Scientist: The target is a HigA-family addiction module antidote protein, and the binder is a nanobody.
Target sequence: MTDFTTFETPAPHPGEHLREDYLPDYGLTAGALARAMGLKDRTRIERLIREKQPVTADTALRLARVFGTSADFWINLQTTHDLSKAAIAARDDLAKIQPLAPR
Starting nanobody: QVQLVESGGGLVQPGGSLRLSCAASRSISSFDSTGWYRQAPGKERESVASHDIFLNINYADSVKGRFTISRDNAKNTVYLQMNSLKPEDTAVYYCTTKRERTGEESWGQGTQVTVSS

Here is the predicted structure of the unmutated complex.
Amino acid sequence: MTDFTTFETPAPHPGEHLREDYLPDYGLTAGALARAMGLKDRTRIERLIREKQPVTADTALRLARVFGTSADFWINLQTTHDLSKAAIAARDDLAKIQPLAPR
Amino acid sequence: QVQLVESGGGLVQPGGSLRLSCAASRSISSFDSTGWYRQAPGKERESVASHDIFLNINYADSVKGRFTISRDNAKNTVYLQMNSLKPEDTAVYYCTTKRERTGEESWGQGTQVTVSS
Repeated sequence: MTDFTTFETPAPHPGEHLREDYLPDYGLTAGALARAMGLKDRTRIERLIREKQPVTADTALRLARVFGTSADFWINLQTTHDLSKAAIAARDDLAKIQPLAPR
Repeated sequence: QVQLVESGGGLVQPGGSLRLSCAASRSISSFDSTGWYRQAPGKERESVASHDIFLNINYADSVKGRFTISRDNAKNTVYLQMNSLKPEDTAVYYCTTKRERTGEESWGQGTQVTVSS
């Protein structure tokens, strides 16, 4: 069960995983990863590792092929980051919302 | 491999509370699943609380509603808030981490929790 209210900081952006975990262990630069993914230049990866853009479906599919993961893995990292960040930012407002009962 | 050090254990009366901390030597971060296990004398080690990199949380039935796992990535620390403590919670509590990509696992040395009147 996912409970975003138990954490004080957001889950990391997928770019942090790439920058701090995947790229170092594979010995890859952003440019080398972009080439392995079949991208025309490294701009998408550079923005991703700087956390300036999200993982899109296209990016998730390409990362999955390169690293042998599922595409869902990368999408779930992005979703968890987005939800945890939003939940922290809106904690007090969300706490005021009451569930509705179906008729 | 991450070095993990638990603290916050001690002697407490039934119904009391303790907060365990697990400090990591480096970012135990969001790249790692984390968990708390406990082992009472003469018993098997059992999972108490855990969460994965997607923030899915699992609690043992015996502690659900009383214990809360949390973590602060900025401080490289995982917490276990233990409320409404019972004598059967008496055990050595261990924190653990596991790196999702590699499967690398680390365990702390343990901290004693004793619940007694």
Both the structures and the binding changes discussed here are computed, from a model's judgement of predicted complexes, and none is measured; numbering is sequential along each chain. The first mutant is F31M, in CDR1. Phe31 lies against the target's Glu16, His17, Glu20 and Asp21. What happens?

Colleague: F31M is predicted to impair binding, so the incumbent stays. Met31 keeps no steady contact with the target, and neighbouring Arg101 no longer packs on Asp21. Ser29 gains an H-bond to Glu16, apparently too little to compensate. Methionine lacks the flat aromatic ring, which probably suited this surface better.

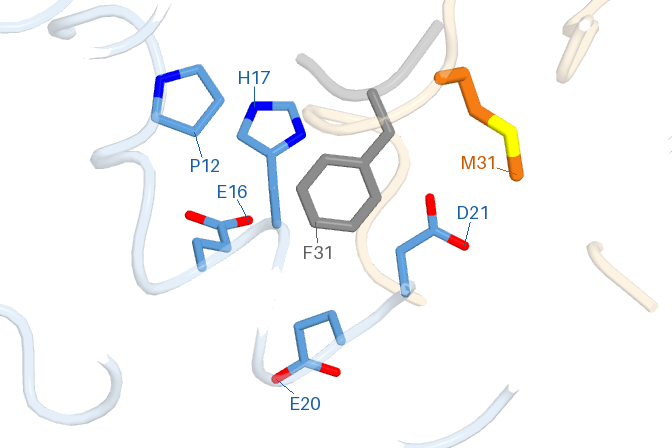
F31M in close-up, with the old side chain gray, the new one orange and the target's Pro12, Glu16, His17, Glu20 and Asp21 blue. Throughout, dashed lines are the polar contacts of just the one model drawn; the text counts only contacts that most of the models share.

Scientist: Next is S30T+I53V+R101A. Ser30 in CDR1 touches the target's Pro12, and Ile53 in CDR2 touches Phe73. Arg101 in CDR3 packs on Asp21, Tyr22 and Asp25, with salt bridges to both aspartates.

Colleague: This mutant is expected to reduce affinity. Thr30 reaches Glu16 and Glu20 and H-bonds to Asp21, while Val53 moves to Leu77. Ala101 keeps only Tyr22, though Arg99 picks up a salt bridge with Asp25. The smaller side chains at 53 and 101 may leave less contact, but the three replacements can't be separated.

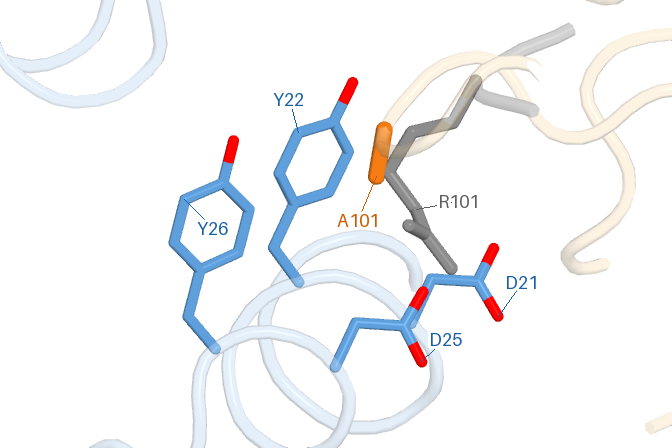
R101A in close-up, with the target's Asp21, Tyr22, Asp25 and Tyr26.

Scientist: Back on the incumbent, take F54I+I57Q+N58T, all in CDR2. Phe54 packs on the target's Phe73, Asn76 and Leu77. Ile57 packs on Phe7 and pairs backbone to backbone with Met1, and Asn58 only grazes Met1.

Colleague: The predicted loss of binding is large. The model can't place this mutant reliably, so there are no new contacts to read. One plausible factor is that polar glutamine replaces a greasy side chain facing Phe7, but the blame can't be divided.

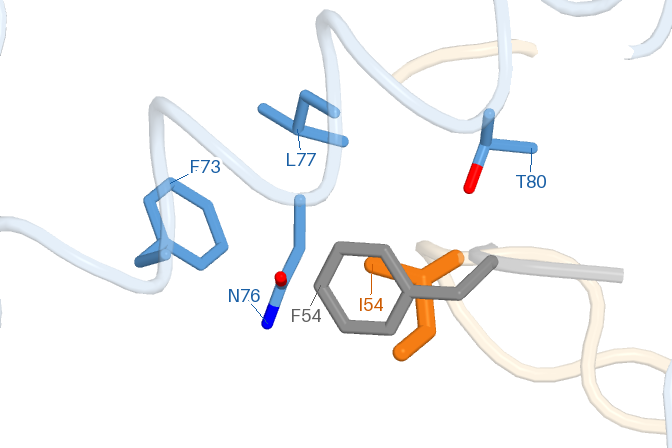
F54I in close-up, with the target's Phe73, Asn76, Leu77 and Thr80.

Scientist: Then N56H+R99Y+R101Y. Asn56 in CDR2 H-bonds to the target's Thr2. In CDR3, Arg99 forms a salt bridge with Asp21, and Arg101 pairs with Asp21 and Asp25.

Colleague: It is expected to reduce affinity severely, and again no trustworthy placement emerges. The two tyrosines remove both positive charges facing Asp21 and Asp25, which probably leaves those acids without partners. What N56H contributes is unknown.

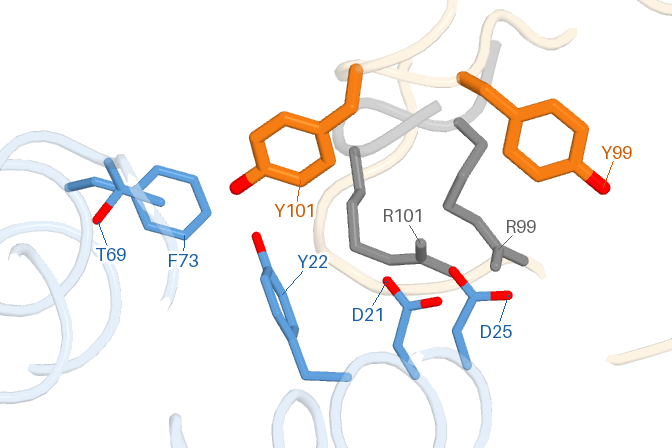
R99Y and R101Y in close-up, laid onto the earlier design's pose, with the target's Asp21, Tyr22, Asp25, Thr69 and Phe73.

Scientist: What about F54Y+L55F+N58H in CDR2? Phe54 sits on Phe73, Asn76 and Leu77, Leu55 on the target's Phe4, Phe7, Ala11 and Thr80, and Asn58 just brushes Met1.

Colleague: Binding is predicted to be impaired. Tyr54 keeps all of its predecessor's contacts, Phe55 trades Phe4 and Thr80 for Pro12, and His58 finds nothing steady. The whole pose shifts, and in CDR1 Phe31 loses Glu16 and His17 while Ser30 loses Pro12. The bulkier ring at 55 may be pushing the loop, though that is only an inference.

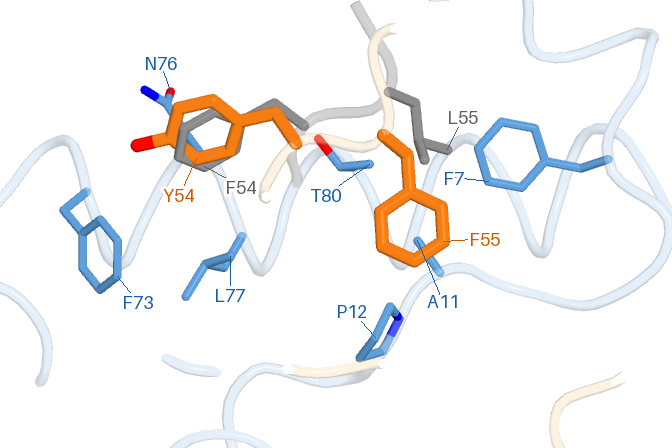
F54Y and L55F in close-up, with the target's Phe7, Ala11, Pro12, Phe73, Asn76, Leu77 and Thr80.

Scientist: Now S30T+K98I+E100A, spanning CDR1 and CDR3. Ser30 touches Pro12, Lys98 has no steady contact, and Glu100 only skims the target's Phe73.

Colleague: This one is predicted to improve binding, so all three replacements carry forward in a new incumbent. Thr30 packs on Glu16 and His17 and H-bonds to Asp21; Ile98 and Ala100 touch nothing steadily. The pose shifts too: the binder's Arg26 gains a salt bridge with Asp21, Ser29 an H-bond to Glu16 and Ile53 a contact with His17, while Phe31 gives up most of its contacts. Removing Glu100's negative charge near an acidic surface may help, but the trio shares the credit.

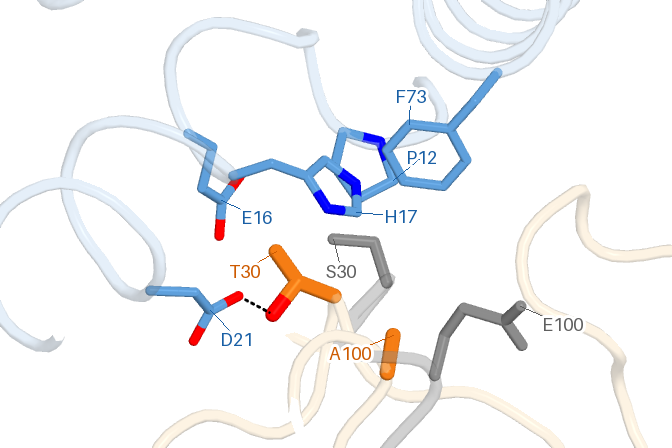
S30T and E100A in close-up, with the target's Pro12, Glu16, His17, Asp21 and Phe73.

Scientist: On that new incumbent, L55A. Leu55 now packs on the target's Phe7 and Ala11.

Colleague: Affinity is expected to stay about where it was, and the incumbent is kept. Ala55 still touches Phe7 but loses Ala11, while Phe54 gains Phe73. That gain may offset the smaller side chain.

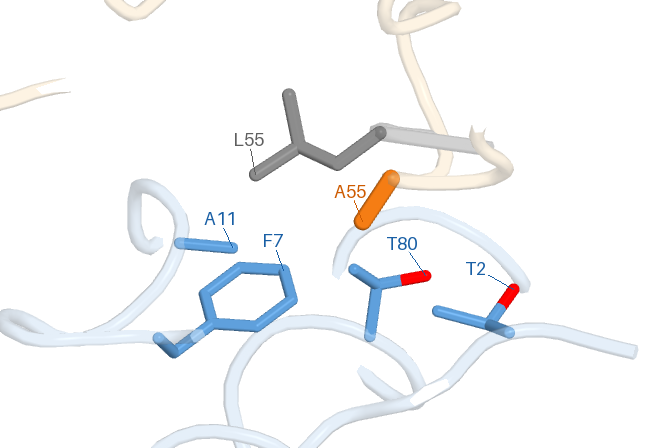
L55A in close-up, with the target's Thr2, Phe7, Ala11 and Thr80.

Scientist: Next, S29T+T30E+R101W. Ser29 H-bonds to Glu16. Thr30 packs on Glu16 and His17 and H-bonds to Asp21. Arg101 packs on Tyr22, Asp25 and Tyr26, with a salt bridge to Asp25.

Colleague: A large drop in binding is predicted, with no dependable pose behind it. Glu30 would bring a negative charge towards Glu16 and Asp21, where repulsion is likely. Still, the other two replacements could matter as much.

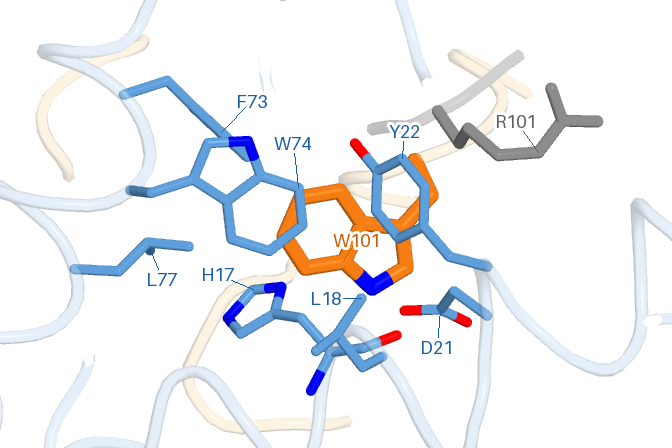
R101W in close-up, laid onto the earlier design's pose, with the target's His17, Leu18, Asp21, Tyr22, Phe73, Trp74 and Leu77.

Scientist: Then N58D alone, in CDR2. Asn58 has no steady contact in the incumbent.

Colleague: It is nonetheless predicted to impair binding. Asp58 touches nothing steadily either, and Phe54 and Leu55 even gain contacts, with Phe73 and Thr80. The contacts don't explain this result.

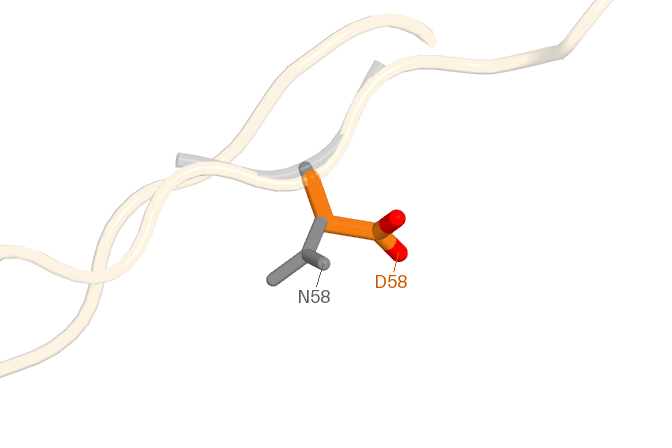
N58D in close-up, with no target residue close enough to be drawn.

Scientist: How does T30Y+I53L+I98E fare? Thr30 has the contacts just described, Ile53 packs on His17, Phe73 and Leu77, and Ile98 touches nothing steadily.

Colleague: The mutant is expected to reduce affinity. Tyr30 packs on Glu20 and Asp21 without the H-bond, and Leu53 swaps Phe73 for Pro12. Glu98 stays free of steady contact. Arg26 turns from Asp21 to Glu20, and Ser27 gains an H-bond to Glu16. Glu98's added negative charge may be unwelcome near so many target acids, but nothing isolates it.

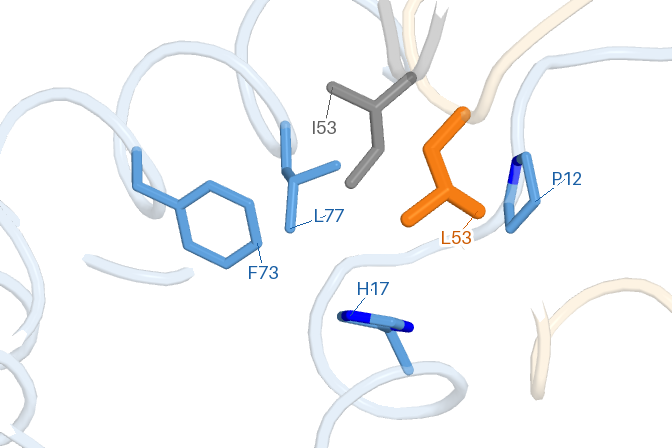
I53L in close-up, with the target's Pro12, His17, Phe73 and Leu77.

Scientist: Consider S27Q+F31K+R99K. Ser27 grazes Glu16, Phe31 now barely meets Asp21, and Arg99 forms salt bridges with Asp21 and Asp25.

Colleague: Binding is predicted to be impaired, even though Lys31 gains salt bridges with Glu16, Glu20 and Asp21 and packs on Pro12 and His17. Gln27 and Lys99 have no steady contacts. As the pose shifts, Arg26 loses Asp21 and Ser29 loses Glu16. Lysine is positive like arginine, so charge alone doesn't secure position 99; the new pairs at 31 seem not to repay what is lost elsewhere.

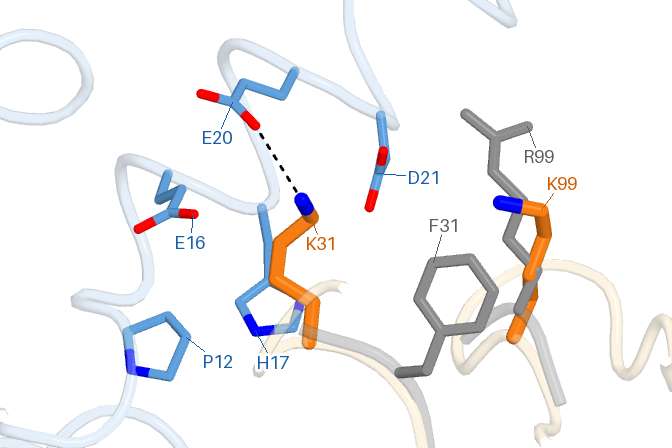
F31K and R99K in close-up, with the old binder laid onto the new pose and the target's Pro12, Glu16, His17, Glu20 and Asp21.

Scientist: Now L55P+R101Q+T102I. Leu55 packs on Phe7 and Ala11, Arg101 on Tyr22, Asp25 and Tyr26 with its salt bridge to Asp25, and Thr102 lightly meets Asp25.

Colleague: Affinity is expected to fall sharply. Yet the new residues do make contacts: Pro55 with Thr2, Phe4 and Phe7, Gln101 with Tyr22 and Tyr26 through packing and H-bonds, and Ile102 with Asp25. Elsewhere Ile53 loses His17 and Asn56 loses its H-bond to Thr2. Proline's rigidity may disturb CDR2, though the three changes remain entangled.

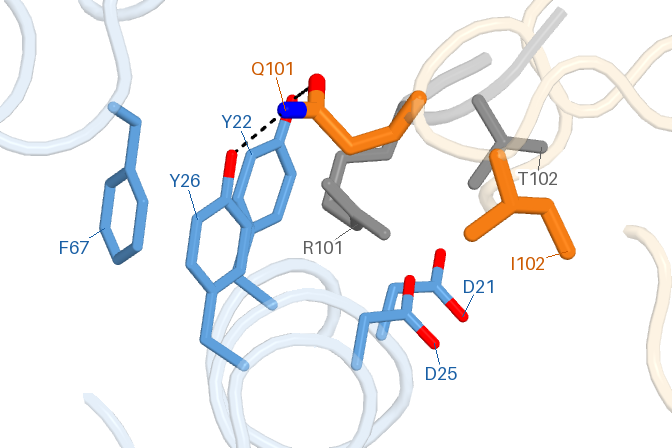
R101Q and T102I in close-up, with the target's Asp21, Tyr22, Asp25, Tyr26 and Phe67.

Scientist: S29F is a single replacement in CDR1. Ser29 H-bonds to the target's Glu16.

Colleague: No real change in binding is predicted, so the incumbent remains. Phe29 loses the H-bond and only grazes Pro12. Meanwhile His51 gains Phe7, Phe54 gains Phe73 and Leu55 gains Phe4, which may balance the loss.

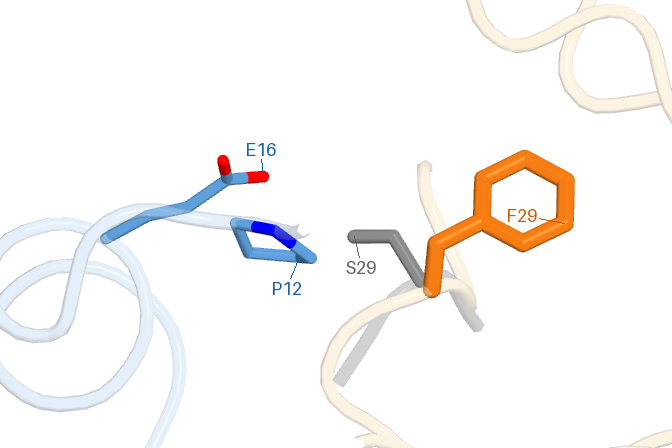
S29F in close-up, with the target's Pro12 and Glu16.

Scientist: What of R26T+S29T+F54Y? Arg26 holds a salt bridge with Asp21, Ser29 H-bonds to Glu16, and Phe54 packs on Asn76 and Leu77.

Colleague: Binding is predicted to suffer badly, and the modelled pose is too uncertain to interpret. Threonine at 26 can't replace arginine's charge opposite Asp21, a likely contributor, but not one shown on its own.

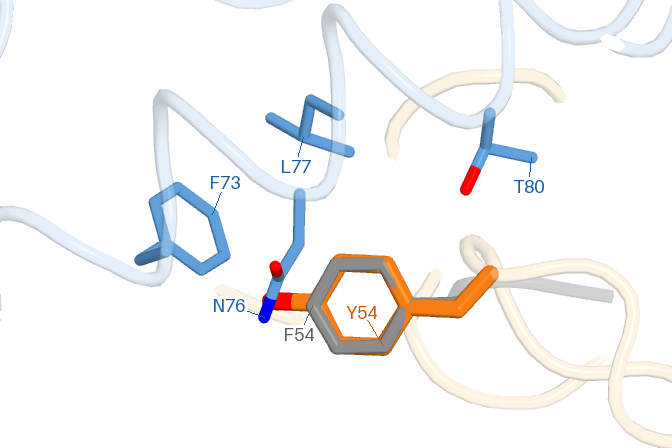
F54Y in close-up, with the target's Phe73, Asn76, Leu77 and Thr80.

Scientist: R101A returns, this time alone on the current incumbent. Arg101 packs on Tyr22, Asp25 and Tyr26 and has a salt bridge with Asp25.

Colleague: Here the replacement is expected to enhance affinity, and it carries forward into a new incumbent. Ala101 still packs on Tyr22 and Asp25. Arg99 adds packing on Asp21 and a side-chain H-bond to the backbone of Glu20, and Phe54 gains Phe73. Arg99 already pairs with both aspartates, so a second arginine is probably dispensable.

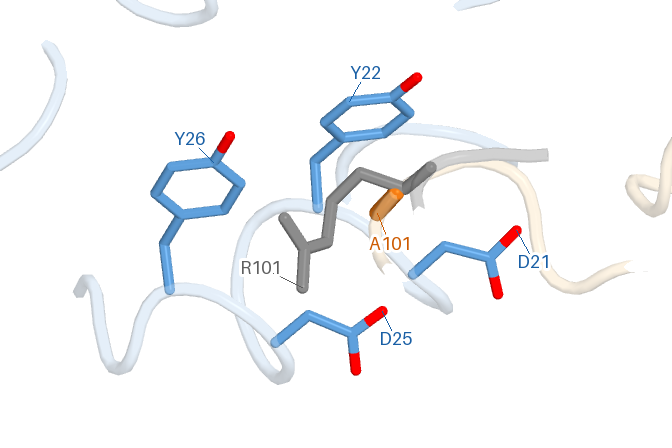
R101A in close-up, with the target's Asp21, Tyr22, Asp25 and Tyr26.

Scientist: And S29D+F31G+L55I? Ser29 H-bonds to Glu16 and Phe31 scarcely meets Asp21. Leu55 packs on Phe7 and Ala11, and its backbone H-bonds to Thr2.

Colleague: A severe loss of affinity is expected, and the model offers no pose firm enough to read. Asp29 would place a negative charge near Glu16, so repulsion is a reasonable suspicion, but the other two changes are not excluded.

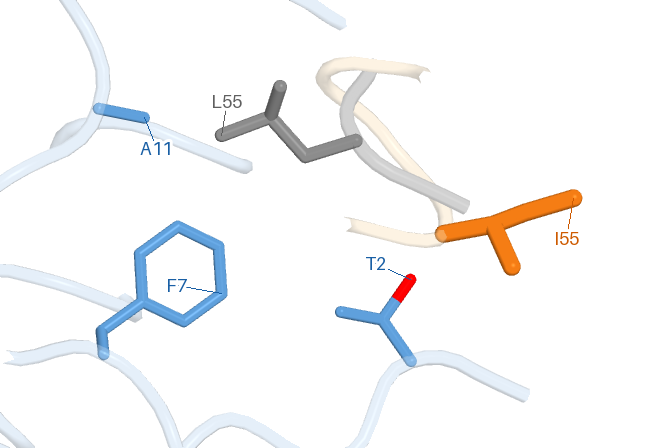
L55I in close-up, with the target's Thr2, Phe7 and Ala11.

Scientist: Which design stands at the end, and what does this target want from a binder?

Colleague: The last incumbent, carrying S30T+K98I+E100A+R101A, is predicted to bind far better than the starting design.
Final nanobody: QVQLVESGGGLVQPGGSLRLSCAASRSISTFDSTGWYRQAPGKERESVASHDIFLNINYADSVKGRFTISRDNAKNTVYLQMNSLKPEDTAVYYCTTIRAATGEESWGQGTQVTVSS

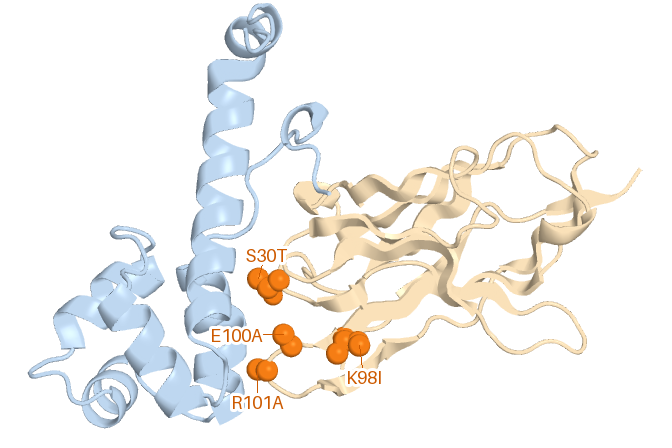
The whole final complex, with the target pale blue, the binder pale orange and the side chains that differ from the start shown as orange spheres.

Colleague: The predictions favor positive charge facing the target's acids, Glu16, Glu20, Asp21 and Asp25, but in the right places. Arg26 pairs with Asp21, and Arg99 with Asp21 and Asp25. Mutants that lose either arginine fare worse, always alongside other changes. Position 101 favors small alanine once Arg99 covers those acids; the earlier mutant containing R101A did worse, so context matters.

At position 30, threonine combines packing on Pro12, Glu16 and His17 with an H-bond to Asp21. It arrived in a group, so its own share is unknown, but the glutamate and tyrosine mutants there did worse. Ser29 tolerates phenylalanine with little predicted cost, while threonine and aspartate appear only in poor combinations.

CDR2 supplies the greasy side. Ile53 meets His17 and Phe73, and Phe54 meets Phe73, Asn76 and Leu77; every mutant changing either did worse, though never with that change alone. Leu55 can shrink to alanine at little predicted cost, so its full bulk isn't essential. Asn56, which H-bonds to Thr2, is best kept, on thinner evidence.

What to avoid is mainly new negative charge: each mutant adding an acid fared worse, and N58D did so alone, although its contacts don't show why. Phe31 is less settled, since it mattered in the starting pose but touches little later. Above all, a new contact is no guarantee: Lys31 gained several salt bridges in a mutant that was still predicted to bind less well.